The starting design was a 94-residue minibinder against a lysozyme inhibitor LprI N-terminal domain-containing protein from Polynucleobacter.

Target sequence, possibly a single domain of that protein: MFLIMISATALSSQTVLEQIKGGAESAQQQCFMKIHFDTIQYQDCIDELAERQMNSSPQKLGTYYFAYVGAMDAVRTGMYGSYNTAWYFLQRFRKIQRTLGIDDRSLCTTVPGNCDIRLSQIEQMRKMPQPAPIDTDGGTPKEKQTH

Starting binder: SAAKRLSELLYRGSKLSSAIVDLIEEIKEADSSTPAWWLSFEKKKLKIWEEMLIYLVKEIKKLDDNYDFSDKSIKSKDEVLKKAKKTLEMIEKS

Co-folded model of the target and the binder:
Amino acid sequence: MFLIMISATALSSQTVLEQIKGGAESAQQQCFMKIHFDTIQYQDCIDELAERQMNSSPQKLGTYYFAYVGAMDAVRTGMYGSYNTAWYFLQRFRKIQRTLGIDDRSLCTTVPGNCDIRLSQIEQMRKMPQPAPIDTDGGTPKEKQTH
Amino acid sequence: SAAKRLSELLYRGSKLSSAIVDLIEEIKEADSSTPAWWLSFEKKKLKIWEEMLIYLVKEIKKLDDNYDFSDKSIKSKDEVLKKAKKTLEMIEKS
């Protein structure tokens, strides 16, 4: 009896993490490539997938968390408008995460990569505006014709 | 404006170049604990980012061919193109 009931919480945690991982993988398989076309197509793809998942489910958490990870790739690569898309996904996975009681470290392990870097990026995003473009001057046409 | 367009291209080119270097390192650090789907995803991403960088380099050169920019802007352009060239060479070797 005692050993069999070591922890219902531990068994639930393994199942929940597996469902989060599944939601993340589904988002990657179905939607990630759309980020390279525009962030609205990516967002629509993610939302369509998430709509088929139960509200406040671990699968939906995983879908929105991976969506954030993918949108941060767009931010890292300097895609225009990507910061708003990353914010959109951040708000959604944080809401589900709070509802499910999943801590940041556990959530981070559901998608491979460096958790310390990802957790730092989430914190930086909360605090910092989008970086300014490189300053440039000029732009006079070389072959301008005027009358 | 051509100056604003150049600024956007240079920003994207510099950011993407740095991101590609980081991605190459992440792929190199994969081990037996790395899920196959994740490694496949990172390799697909690297290919797409390479194509994006090639496109950005072409657009920067096209803009430079058609407009006169300030010396400061040309210096920034040269730095970004040098960084992008180095990054593309790293991909070829990886």

All structures and outcomes here came from a structure prediction model, and real binding may differ.

The binder laid two helices against the target. Helix 1 ran along target R76, T77 and G78. Helix 2 set W37, W38 and F41 against a largely nonpolar surface that included target F32, F66, V111 and P112, while its K45 paired with target D73. The start of helix 1, the end of helix 2 and the following loop met the target's C-terminal tail. Each variant was compared with the parent, the best design up to that point, and edits always refer to binder residues.

The first variant, S7W, replaced a helix 1 serine that hydrogen-bonded to the backbone of target I134 and lay against T136. It ranked better and became the parent. The tryptophan found no lasting partner, but the pose shifted: binder A2 and A3 lost their tail contacts, while N66, Y67 and F69 gained others farther along. Any benefit was probably indirect.

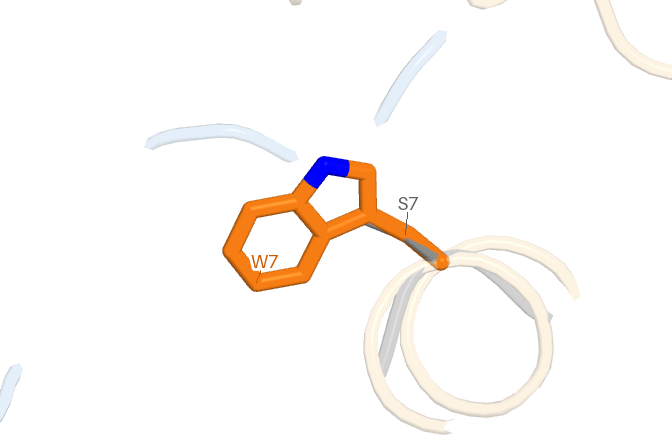
S7W, with the old binder overlaid on the new pose and no target residue near enough to draw; close-ups show old side chains in gray, new ones in orange and target residues in blue. Each close-up shows one of several predicted models, with close polar atoms joined by dashes; the text counts only contacts that most of the models share.

E26W and F69Y came together. In helix 1, E26 formed a salt bridge with target R76, and in the loop F69 rested on target P141. The pair scored below the parent and was dropped. Neither new residue held a contact, and several tail contacts vanished as the pose moved. Either loss could have mattered.

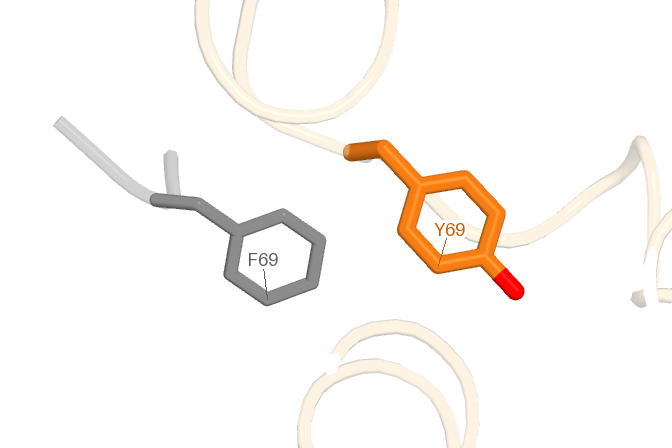
F69Y, with the old binder overlaid on the new pose and no target residue in range.

S1Y and D68L changed two loop residues that only grazed the tail, S1 at target T140 and D68 at P141, K142 and K144. This variant ranked worse and was set aside. Neither replacement engaged the target, and the shifted binder lost the backbone hydrogen bond from its N66 to target K144. The added hydrophobic bulk apparently had nothing to cover.

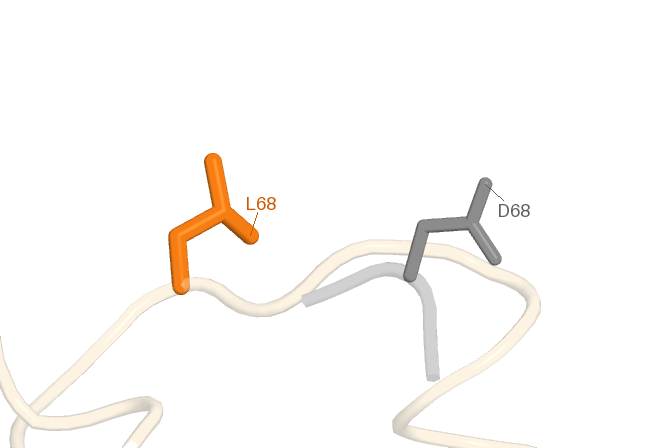
D68L, with the old binder overlaid on the new pose and no target residue in range.

Next were M52H and N66D, both in helix 2. M52 lay against target H36, and N66 touched target T146 besides bonding to K144. Together the edits were expected to hurt, so the parent stayed. H52 contacted target M79 instead, and D66 merely brushed K142. The lost backbone bond may have contributed, though the two edits could not be separated.

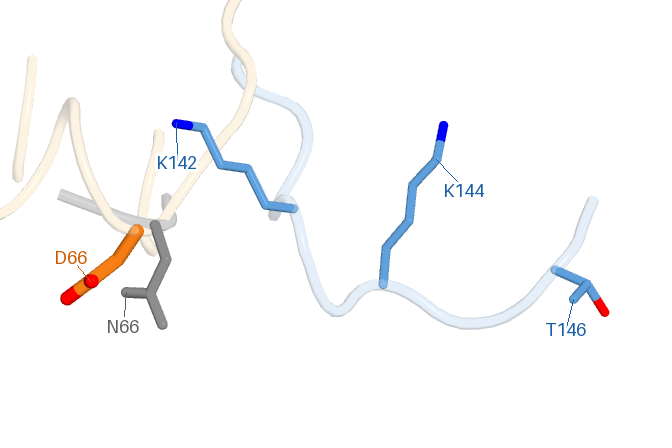
N66D with target K142, K144 and T146.

K4R altered a helix 1 lysine that hydrogen-bonded to the backbone of target T136. It ranked about level with the parent and was not kept. The arginine only skimmed target T140 and P141, suggesting that the original bond was dispensable.

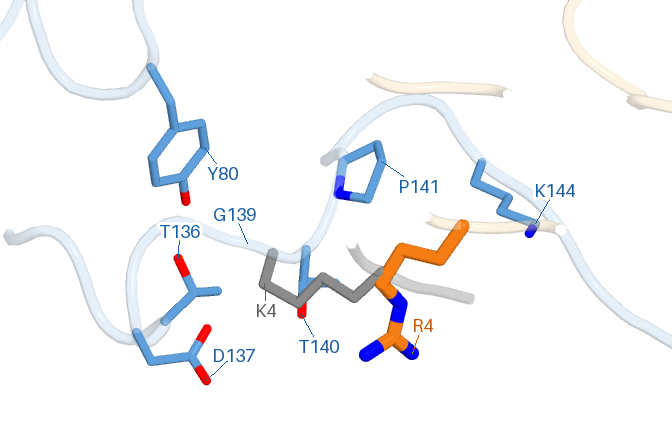
K4R with target Y80 and tail residues including T136, T140 and P141.

L16K put a charge in helix 1 where leucine sat against target T77. It ranked far worse and was discarded. The model could no longer place the binder with confidence, so new contacts could not be read. A plausible reason is that lysine must shed water to occupy a sheltered spot that suits a nonpolar side chain.

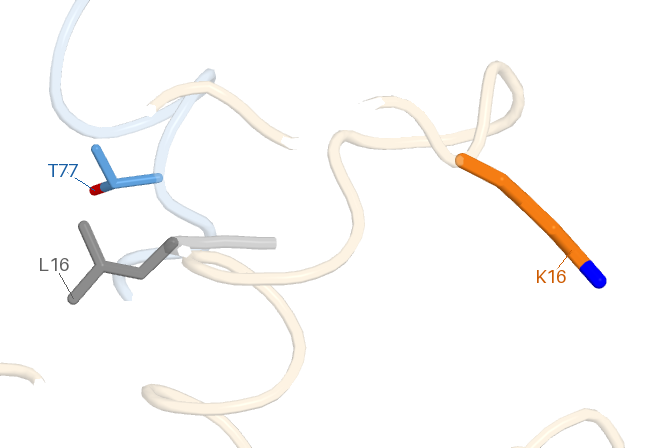
L16K beside target T77, with the variant overlaid on the earlier design's pose.

E8Y and D22E changed two helix 1 residues with only glancing contacts, E8 to target Y80 and D22 to target R76. The variant scored above the parent and replaced it. Y8 lay against target Y80 and hydrogen-bonded to its backbone, while E22 formed a salt bridge with R76. Binder R12 also gained a hydrogen bond to the backbone of target T77. A ring offers a broad packing surface, and glutamate reaches one carbon farther than aspartate, so either edit or both could have helped.

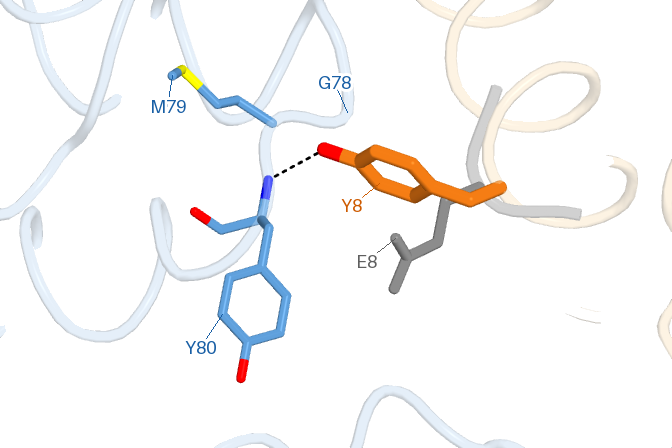
E8Y with target G78, M79 and Y80.

W7S restored the original serine in helix 1, where tryptophan now just grazed target T136. The reversal ranked worse, and W7 stayed. Serine recovered its hydrogen bond to target I134 and other early tail contacts returned, but binder W37 lost target Q28. Tryptophan had now been preferred in two backgrounds, perhaps through its effect on the overall pose.

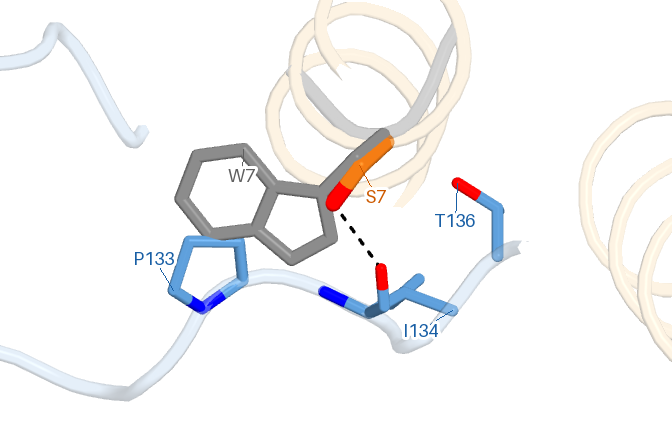
W7S with target P133, I134 and T136, the old binder overlaid on the new pose.

K45Y replaced the helix 2 lysine that lay along target F32 and formed a salt bridge with D73. It scored far below the parent and was rejected. No reliable placement emerged. Lysine offers a flexible hydrocarbon stem for the phenylalanine and a positive tip for the aspartate, and a rigid, neutral ring probably could not serve both.

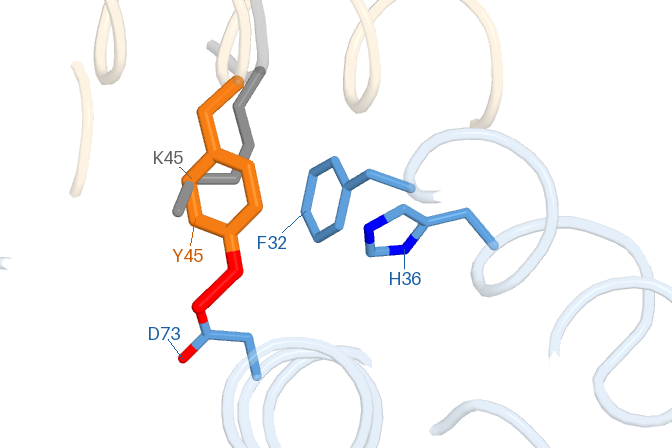
K45Y with target F32, H36 and D73.

E26D shortened the helix 1 glutamate that paired with target R76. The ranking was essentially unchanged, and the parent kept E26. Aspartate made no stable contact, so this salt bridge seemed expendable, possibly because binder E22 now paired with the same arginine.

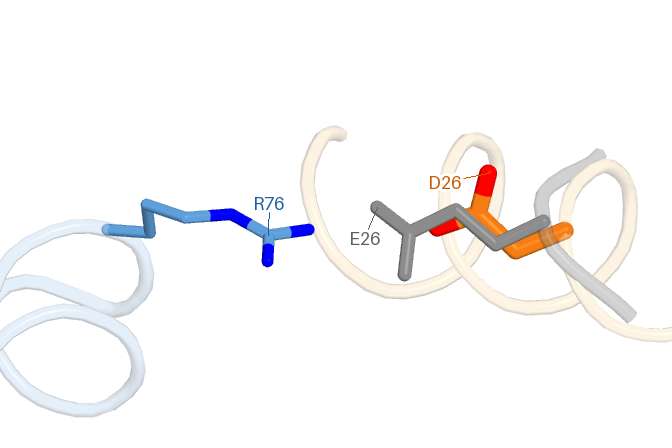
E26D with target R76.

Y11H placed a smaller ring in helix 1 where tyrosine rested on target G78. It was expected neither to help nor to hurt and was not adopted. Histidine kept the contact, and in a shifted pose binder W7 reached target P133 and I134. Glycine leaves its backbone exposed, and either flat ring appeared able to cover it.

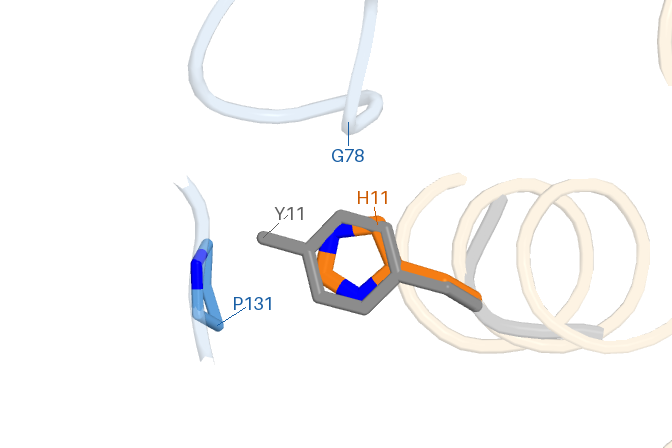
Y11H with target G78 and P131, the old binder overlaid on the new pose.

Y11R exchanged the same tyrosine, still on target G78, for a long, charged side chain. This ranked worse and was dropped. The pose moved, and arginine hydrogen-bonded to the glycine's backbone instead of packing on it. Together with the histidine result, this suggested that a ring was worth more here than a hydrogen bond.

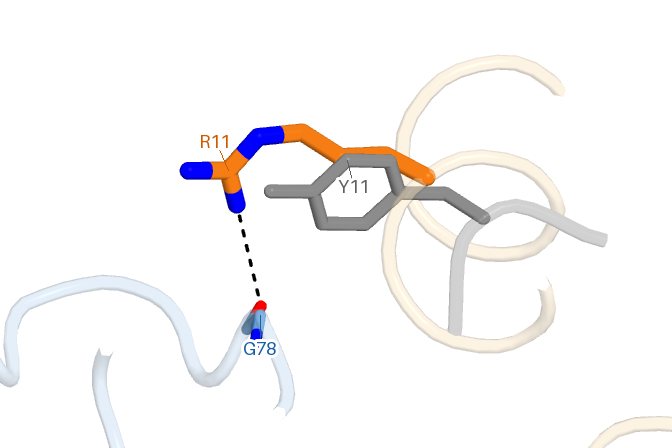
Y11R with target G78.

Y8R and W37F touched both helices. Y8 packed and hydrogen-bonded at target Y80, while W37 covered target E25 and Q28. The combination was expected to hurt and was not carried forward. R8 still touched target Y80 but lacked the hydrogen bond, F37 sat on target P112 instead, and binder R12 lost its bond to target T77. The original aromatics may have fitted better, but neither edit was tested alone.

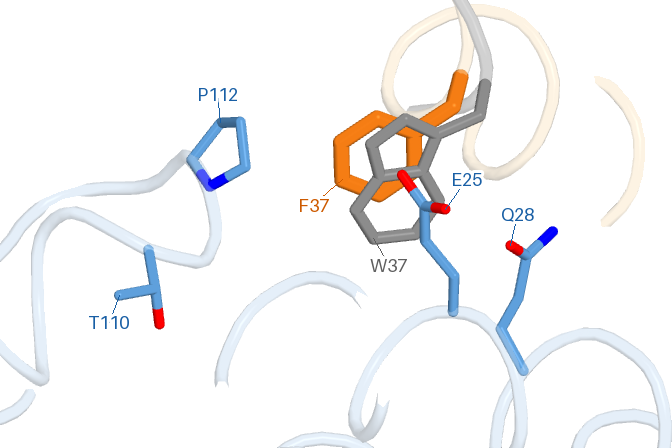
W37F with target E25, Q28, T110 and P112.

R12L was paired with Y67F. In helix 1, R12 bonded to the backbone of target T77 and lay across G78 and M79, whereas Y67 in the loop had no regular partner. The variant ranked far worse and was abandoned. Leucine preserved the packing but could not make the side-chain hydrogen bond, binder Y11 left target G78, and F67 settled on target T140 and P141. The missing bond was a plausible cause, though not an isolated one.

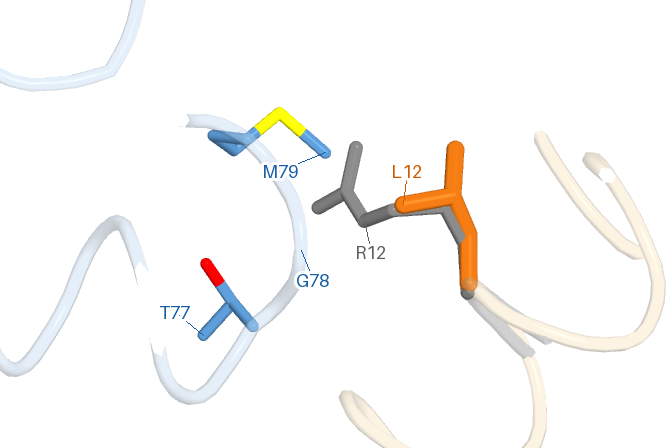
R12L with target T77, G78 and M79, the old binder overlaid on the new pose.

K45R also came with Y67F, changing the helix 2 lysine at target F32 and D73 along with the unengaged loop tyrosine. It scored far below the parent, which was retained. Arginine kept the salt bridge but lost target F32 and brought its charge close to target R76, while F67 hardly reached target K142. Repulsion and poorer packing would explain the result, although Y67F, common to this variant and the previous one, could have contributed to both.

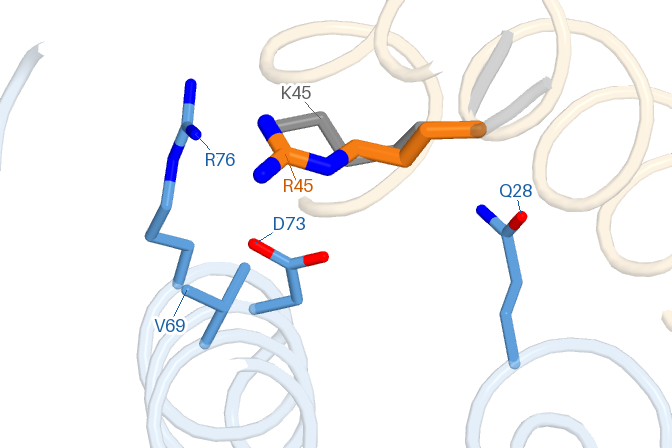
K45R with target Q28, V69, D73 and R76, the old binder overlaid on the new pose.

M52E replaced a helix 2 methionine that by now only brushed target H36. It ranked better and became the parent. The pose shifted, yet glutamate touched H36 just as lightly, so the contacts did not explain the gain.

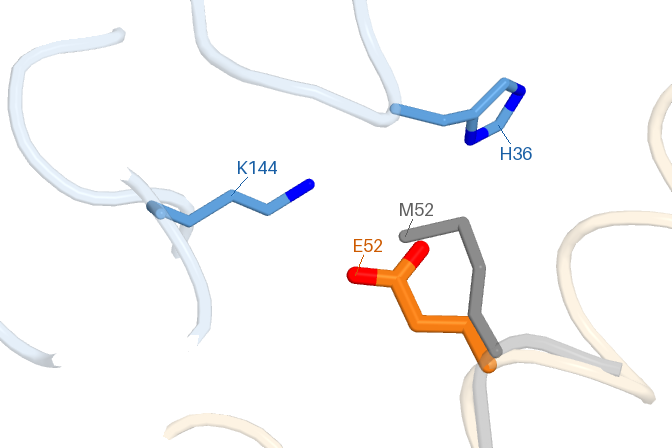
M52E with target H36 and K144.

D64L changed a helix 2 aspartate with no consistent target contact. It was expected to hurt and was left out. Leucine found no partner either, and the pose moved, leaving no clear explanation at the interface.

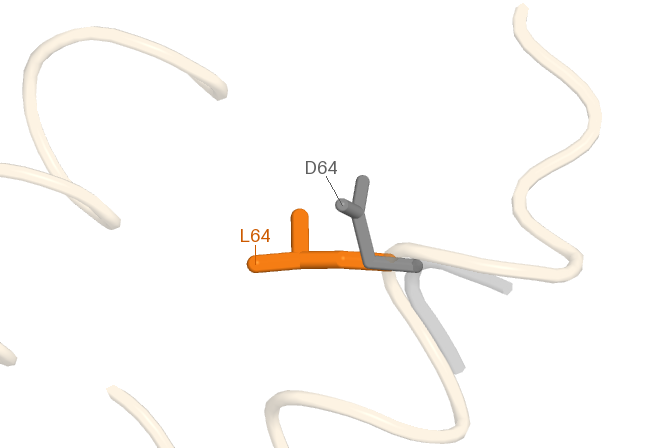
D64L, with no target residue near enough to draw.

The best design overall carried S7W, E8Y, D22E and M52E. It ranked far better than the start, and its interface was predicted with confidence.

Final binder: SAAKRLWYLLYRGSKLSSAIVELIEEIKEADSSTPAWWLSFEKKKLKIWEEELIYLVKEIKKLDDNYDFSDKSIKSKDEVLKKAKKTLEMIEKS

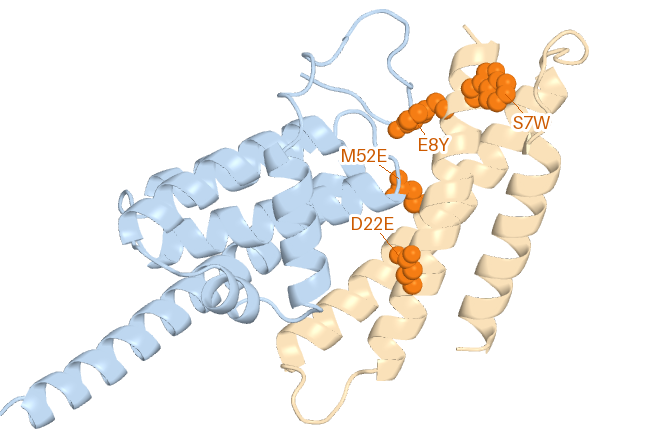
The final complex, with the target in pale blue, the binder in pale orange and side chains that differ from the start as orange spheres.

Against this target, the predictions favored a binder whose first helix covered target residues 76 to 80. That meant tyrosine at binder position 8 for target Y80, a ring at 11 over G78, arginine at 12 for the T77 backbone, nonpolar leucine at 16 against T77, and glutamate at 22 for R76. On helix 2, they favored lysine at 45, spanning target F32 and D73. Binder W37, W38, F41, I48 and W49 supplied the surrounding packing, though none was tested alone. W7 and E52 were also preferred, for reasons their contacts left unclear.

The predictions argued against lysine at 16, arginine at 11 and tyrosine at 45, and less certainly against extra positive charge near target R76 or hydrophobic residues with nothing to pack on. Contacts with the target's tail came and went, and the favored design's main contacts lay instead on the target's helices and the loops around G78 and P112.